Substitutions in a nanobody directed at HycI

Our target was the hydrogenase maturation peptidase HycI from a Candidatus Bathyarchaeota archaeon.

Target sequence: MSIESELKSWLSGYQRLVILGVGNPLRGDDSLGLAILRRIRGRLPRNTKVIYGGVAPENFIGKIRMLKPSHVLIIDAALFGGKPGEARLILPEQISDMTISTHTIPLSLLAWLIQRETDAKIALLGIEPKNLGLEEGVSQEVREAIDRCAKMLINVINECWKNSRSLAKAN

Starting nanobody, numbered sequentially along its chain: QLQLVESGGGLVQAGGSMRLSCAASGTIINLEMGWHRQAPGKQRELVAKIFYDYSSYDDSVKGRFTISRDNTKNTVYLQMNSLKVEDTAVYYCAAHRFFSRNDAYWGQGTQVTVSS

Structure prediction before any mutation:
């Protein structure tokens, strides 16, 4: 199953989506979560909100709770043994405690904190980094993945929103 | 299989304090640990849970109960202060793998009785 198909299935029937970008803009490919958010902002339906979580995404749990989302998508660099720029949709039960991260908490704990405060379904859009060095920009493979994932998110989220509006009007 | 053994229960007067312990047979650092209780004639209810350094409490015990853990001893604690008669129950320790409801491990329970 393609990542696009997995994302459509996960979003089916969503009411409000929060997209939380995680990463360090000073550490090469670890900026990818924020870079994707910058590309999709302004191109999403009104029931979708983006949050720039940066290196301390746990600081935004209160804001997420107040939005009362049905779905929370975390976007971050993830080491799952893929090729650089490979993207994967990872459900909470698949998130390993051995997460390599430049932020202050494990992704498993971030997901746990979100679930403590909301009833939302949670998923991670993980992209395999190539370079996490402080002196480095974003690698070519990851730049291509950022563009591909941004287009996918815009297409899928708008499609799922249109489908939800069609079902609501028919009833 | 992870085994959990509770201790520290007993009889205490209302307004008193008590600390429950839950010793685990293996590492707990990456588990969601919790305390549940079951009063006579009632369903088992969550009291408190902890994952890493973060905790969550039922509204009925906030400010009175504190969950904590010692990873070097593989032990979880429930400090219960300002005890009320309605806190009388069998208290169970539980462990869950992250987001998995099918991997729950339960202790056998320890009785806490609060007398007026």
């Amino acid at each position: 199953m393609s990542i696009e198909s997995e994302l459509k299935s996960w979003l089916s029937g969503y009411q409000r989506l929060v997209i939380l970008g995680v990463g360090n803009p000073l550490r090469g490919d670890d900026s990818l979560g924020l870079a994707i958010l910058r590309r999709i902002r302004g191109r999403l339906p009104r029931n979708t909100k983006v949050i720039y979580g940066g290196v301390a995404p746990e600081n935004f749990i209160g804001k997420i709770r107040m939005l009362k989302p049905s779905h929370v998508l975390i976007i971050d660099a993830a080491l799952f043994g893929g090729k650089p720029g490979e993207a994967r949709l990872i459900l909470p039960e698949q998130i390993s405690d051995m997460t390599i991260s430049t932020h202050t908490i494990p992704l498993s704990l971030l997901a746990w904190l979100i679930q403590r405060e909301t009833d939302a379904k949670i998923a991670l859009l993980g992209i395999e980094p190539k370079n996490l060095g402080l002196e480095e920009g974003v690698s070519q493979e990851v730049r291509e993945a950022i563009d591909r994932c941004a287009k996918m998110l815009i297409n899928v989220i708008n499609e799922c929103w249109k489908n939800s509006r069609s079902l609501a009007k028919a009833n | 299989q992870l085994q959990l053994v509770e201790s520290g229960g007993g009889l205490v007067q209302a307004g008193g304090s008590m600390r429950l312990s839950c010793a685990a047979s293996g590492t707990i650092i990456n588990l969601e640990m919790g305390w549940h209780r079951q009063a006579p004639g009632k369903q088992r209810e969550l009291v408190a849970k902890i994952f890493y350094d973060y905790s969550s409490y039922d509204d009925s015990v906030k400010g009175r109960f504190t969950i904590s853990r010692d990873n070097t001893k593989n032990t979880v604690y429930l400090q219960m202060n300002s005890l009320k008669v309605e806190d009388t129950a069998v208290y169970y320790c539980a462990a869950h793998r992250f987001f998995s409801r099918n991997d729950a491990y339960w202790g056998q329970g320890t009785q806490v009785t609060v007398s007026s």

Every structure and binding outcome here came from computation, and none was measured.

The first mutant was F99G/S100R, in the binder's CDR3, where the old contacts were unknown because the starting design could not be placed reliably. The prediction was that it would bind better. G99 now grazed target P92 and E93, and R100 rested against target E93. Perhaps shedding a ring made room, or arginine suited its acidic neighbour. Both substitutions were carried forward.

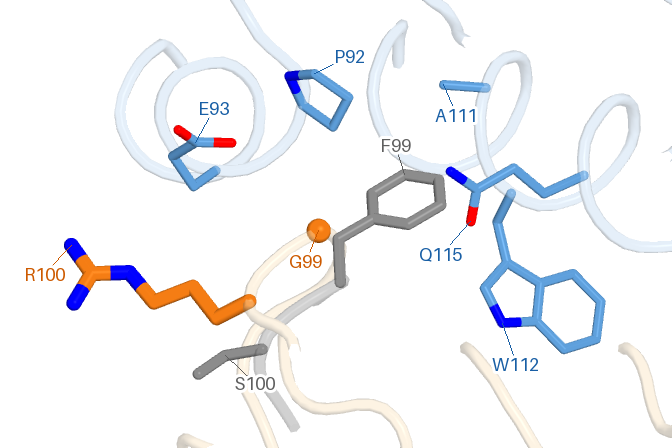
F99G/S100R, with old side chains in gray, new ones in orange, and target P92, E93, A111, W112 and Q115 in blue. Only one of the repeated predictions is pictured each time, with dashes for its possible hydrogen bonds; some don't hold up in repeat predictions, and the text doesn't count them.

Next, S56I/G99R changed a CDR2 serine lying against target R116 and the glycine beside target P92 and E93. The modelled hold on the target loosened, and no convincing placement remained. Arginine may have crowded the loop, though isoleucine could also have been responsible.

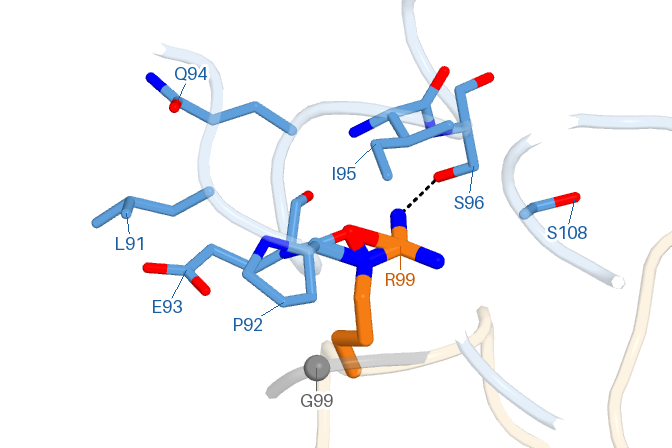
G99R beside target L91 through S96 and S108.

S56A/R97K/F98Y altered that serine and two CDR3 residues: R97, which brushed target S96 and D97, and F98, nestled among target P92, A111, W112 and Q115. It was worth a look because it greatly impaired predicted binding. No reliable contacts emerged to explain why such modest changes cost so much.

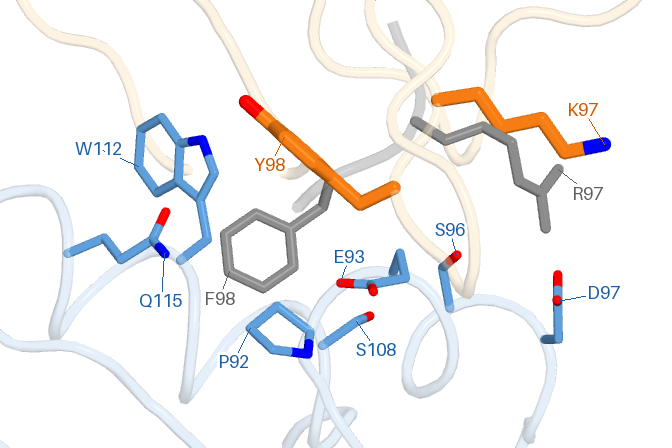
R97K/F98Y overlaid on the earlier pose, near target P92, S96, D97, W112 and Q115.

S55F/R97K/F98G changed the same CDR3 pair along with CDR2's S55, whose backbone hydrogen-bonded to target R116. These substitutions reduced predicted affinity and left the binder's position uncertain. Losing the ring at 98 plausibly left a gap, although that change was not isolated.

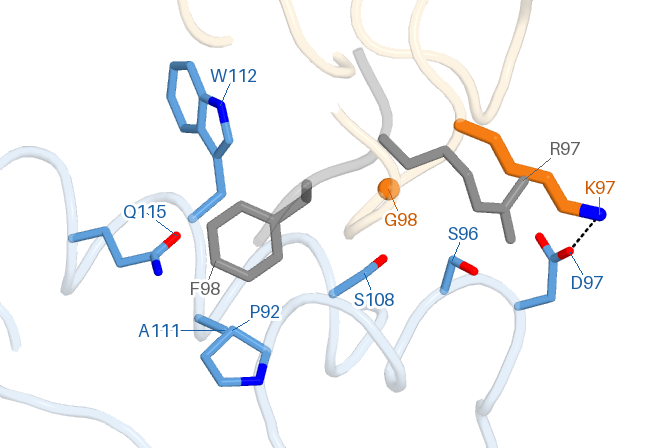
R97K/F98G near target P92, S96, D97, A111, W112 and Q115.

Y52E/R100Y replaced a CDR2 tyrosine touching target P106 and L109, and the arginine against target E93. Computed affinity fell steeply, with no dependable complex. Putting a charge against nonpolar residues and removing one beside an acid could both have hurt.

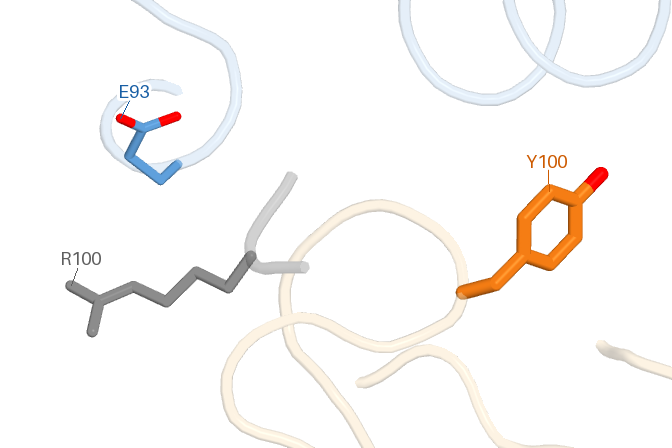
R100Y overlaid on the earlier pose, beside target E93.

K49L replaced a CDR2 lysine that leaned on target W112. With this change, the binder was expected to bind about equally well. Leucine only skimmed target W112 and R116. Elsewhere, F98 gained a backbone hydrogen bond to target S96 and R100 a salt bridge to target D97, while S55 lost its bond to target R116. Gains and losses may have cancelled, and F99G/S100R remained the best design so far.

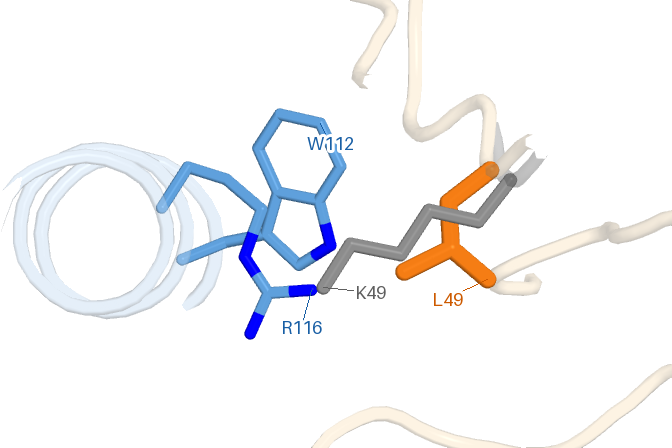
K49L beside target W112 and R116.

F98I exchanged the ring among target P92, A111, W112 and Q115 for a branched side chain. The predicted grip weakened, and the binder could not be placed with confidence. Hydrophobicity alone apparently did not replace a broad, flat ring.

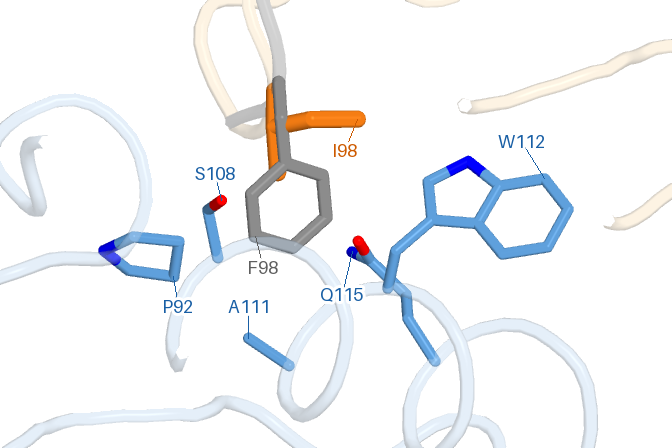
F98I among target P92, S108, A111, W112 and Q115.

F51I/Y54I took us to CDR2, where F51 met target S108, L109 and W112, and Y54 met target L109, W112 and L113. The pair was notable for severely impairing modelled binding. No trustworthy arrangement emerged, perhaps because isoleucines covered this largely nonpolar helical face less well.

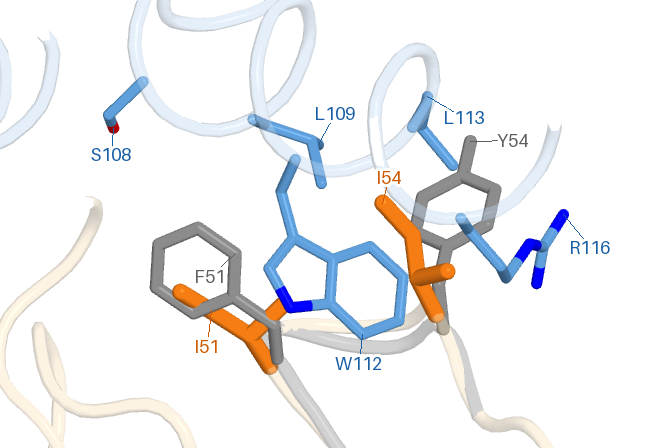
F51I/Y54I overlaid on the earlier pose, against target S108, L109, W112, L113 and R116.

Then came F98Y alone, adding a hydroxyl to the ring beside target P92, A111, W112 and Q115. The substitution enhanced predicted affinity. Tyrosine kept those neighbours, reached target I95 and S108, and hydrogen-bonded to target Q115, while its backbone bonded to target S96. R100 also gained a salt bridge to target D97. Those last two interactions had appeared with K49L without net benefit, so the hydroxyl's bond and the wider contact may have mattered more. F98Y/F99G/S100R became the best design so far.

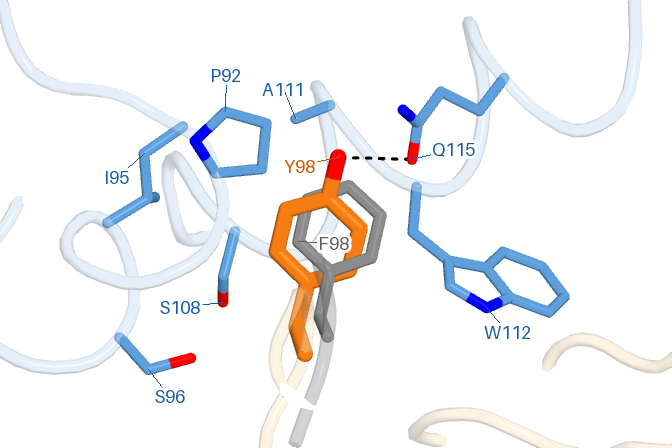
F98Y among target P92, I95, S96, S108, A111, W112 and Q115.

On that background, F51L replaced the ring against target S108, L109 and W112. Predicted affinity dropped sharply, and the binding geometry became uncertain. Since leucine is also hydrophobic, this single change suggested that phenylalanine's shape mattered.

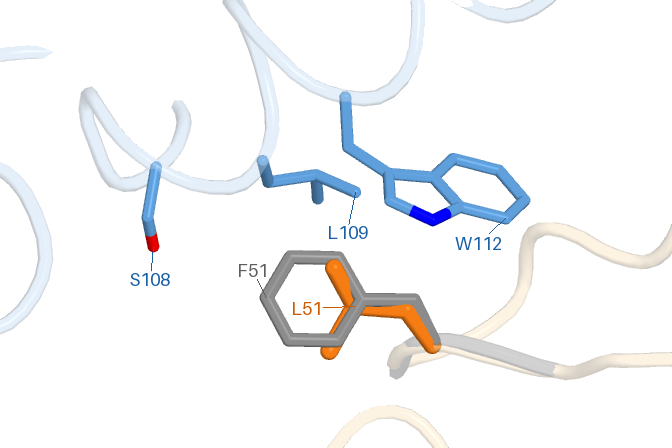
F51L overlaid on the earlier pose, against target S108, L109 and W112.

Y52M/S55Y changed the tyrosine on target P106 and L109 and the serine whose backbone bonded to target R116. Once both were made, the binder was expected to bind far worse, and it had no credible placement. Flexible methionine may have been a poor stand-in for a ring, though its effect was not separated from that of S55Y.

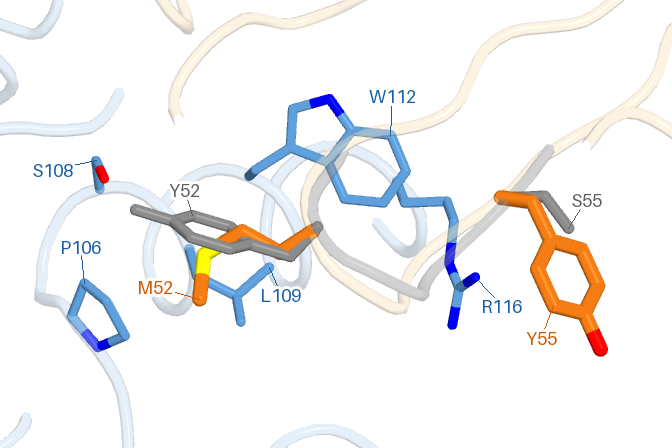
Y52M/S55Y overlaid on the earlier pose, near target P106, L109, W112 and R116.

K49V/Y54V/R100N shortened the lysine on target W112, the tyrosine on target L109, W112 and L113, and the arginine that bonded to the target's E93 backbone and D97. The computed hold loosened greatly. Both valines still met target W112, but V54 no longer reached target L113, and N100 merely grazed target E93, without the salt bridge. S55 also lost its bond to target R116. A new bond from Y98 to the backbone of target A111 apparently could not compensate.

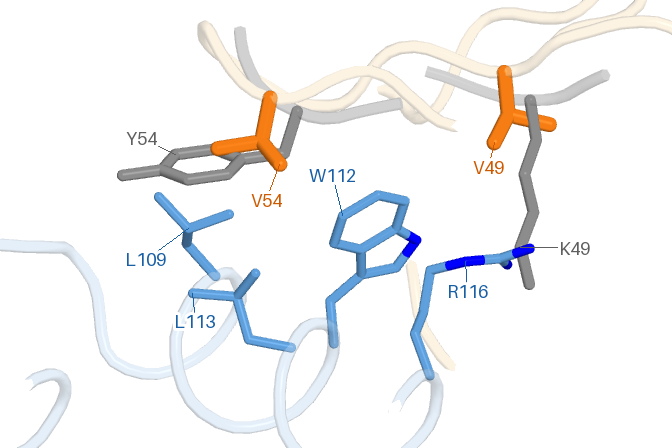
K49V/Y54V beside target L109, W112, L113 and R116.

F51Q/S55W/Y98E changed both rings contacting target S108 and W112, plus the serine bonded to target R116. This one deserved attention for a large loss of predicted binding. No reliable complex remained, and burying glutamine and charged glutamate in place of rings was a likely cost.

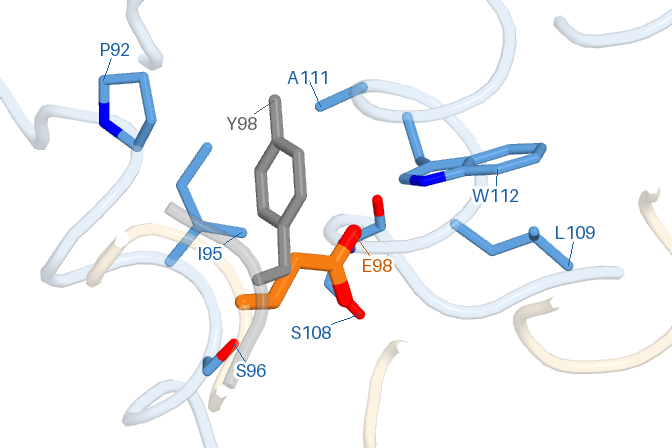
Y98E overlaid on the earlier pose, among target P92, I95, S96, S108, A111 and W112.

F51Y/Y54F effectively moved a hydroxyl between the CDR2 rings on target L109 and W112. The swap strongly reduced modelled affinity and left the placement unresolved. Position 51 may have lacked room for a hydroxyl, or 54 may have needed one. Simply staying aromatic was not enough.

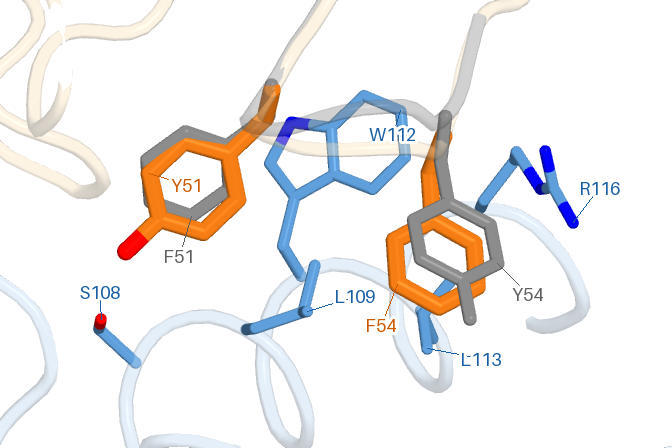
F51Y/Y54F overlaid on the earlier pose, against target S108, L109, W112, L113 and R116.

S56A/Y98F removed hydroxyls from the serine against target R116 and the tyrosine bonded to target Q115. Expected affinity fell a long way. A56 still touched target R116, but F98 lacked the bonds to target Q115 and S96 and the contact with target I95. E32, in the binder's CDR1, also stopped resting on target W112. This fitted the earlier benefit of tyrosine, although S56A may have contributed, having also been in the third mutant.

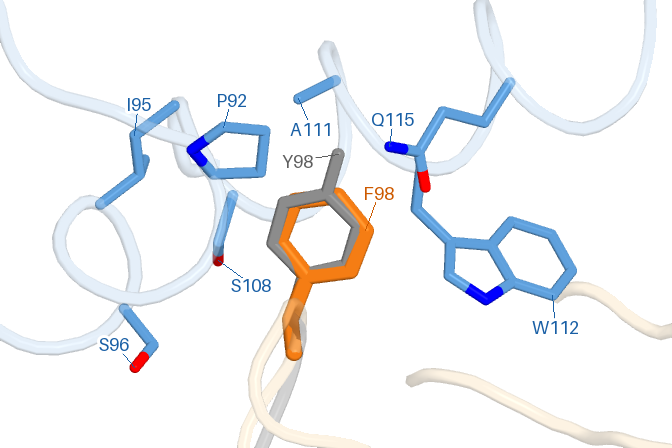
Y98F among target P92, I95, S96, S108, A111, W112 and Q115.

S56W put a large ring where serine met target R116. With it in place, the binder was predicted to bind about as well as before. Tryptophan lay against the same arginine, suggesting spare room but little to gain, and serine stayed.

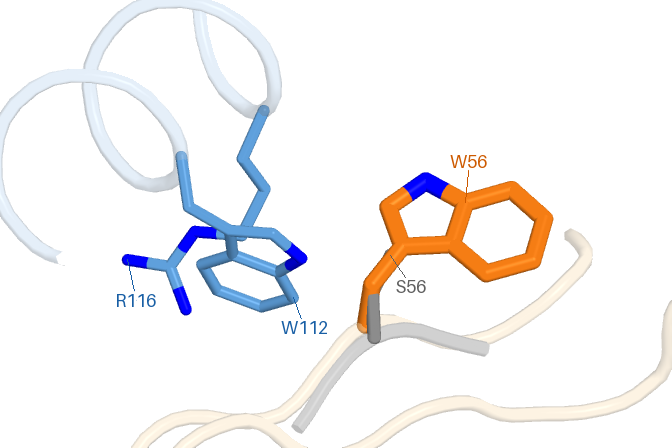
S56W beside target W112 and R116.

Y98Q/R100Y replaced the tyrosine spanning target P92, W112 and Q115 and the arginine engaging target E93 and D97. The modelled grip slackened drastically, leaving no clear binding mode. Glutamine offered hydrogen bonding without a ring, and tyrosine could not form a salt bridge, so either might have been costly.

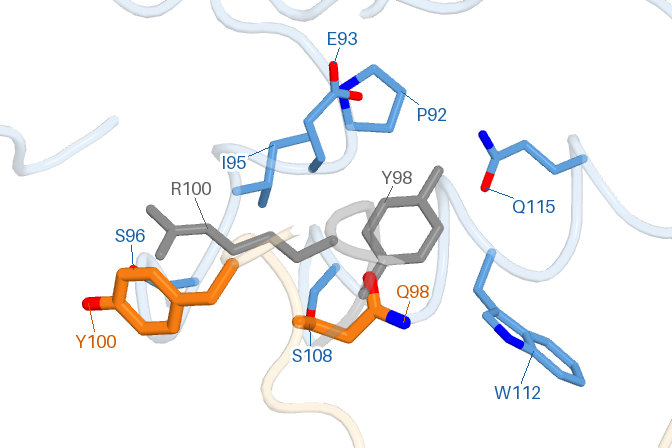
Y98Q/R100Y near target P92, E93, I95, S96, W112 and Q115.

S55W/R97K/N102R changed the serine bonded to target R116, an arginine that by now touched target S96 and formed a salt bridge with target D97, and a CDR3 asparagine with no lasting target contact. It merited a look because it improved predicted binding, and it was kept. W55 preserved the backbone bond, K97 preserved the arginine's interactions, and R102 found no consistent partner. The contacts did not explain the gain.

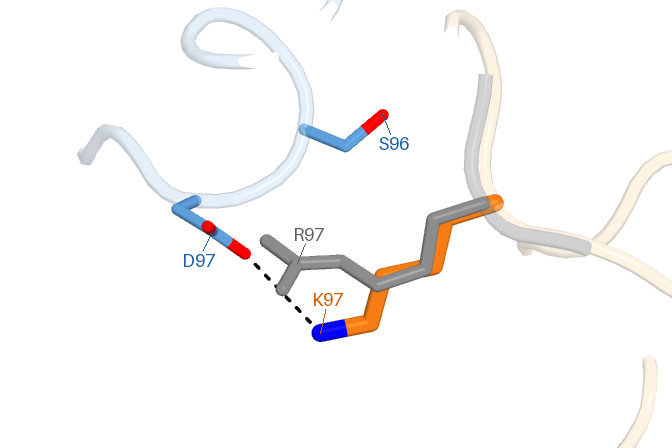
R97K beside target S96 and D97.

That made S55W/R97K/F98Y/F99G/S100R/N102R the best design overall. It was predicted to bind far better than the start, with moderate confidence in its interface.

Final sequence: QLQLVESGGGLVQAGGSMRLSCAASGTIINLEMGWHRQAPGKQRELVAKIFYDYWSYDDSVKGRFTISRDNTKNTVYLQMNSLKVEDTAVYYCAAHKYGRRRDAYWGQGTQVTVSS

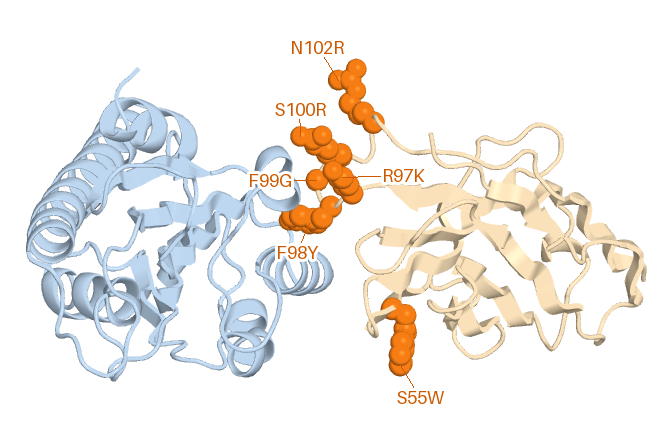
The final complex, with the target pale blue, the binder pale orange, and side chains that differ from the start as orange spheres.

So what did this target want from a binder? The predictions favored aromatic cover around target L109 and W112, supplied by binder F51, Y52 and Y54, with K49 alongside and E32 hydrogen-bonding to that tryptophan. In CDR3 they favored tyrosine at 98, combining a broad ring with a bond to target Q115. They also favored glycine at 99 together with arginine at 100, which faced target E93 and D97, while a positive side chain at binder 97 paired with the same aspartate. Near target R116, binder 55 worked through its backbone, and 56 accepted serine or tryptophan.

The clearest things to avoid, by these predictions, were leucine at binder 51 and isoleucine at 98. Every combination that altered the CDR2 rings, removed the ring at 98, replaced R100 or put alanine at 56 also fared worse, although the blame within those mutants remained uncertain.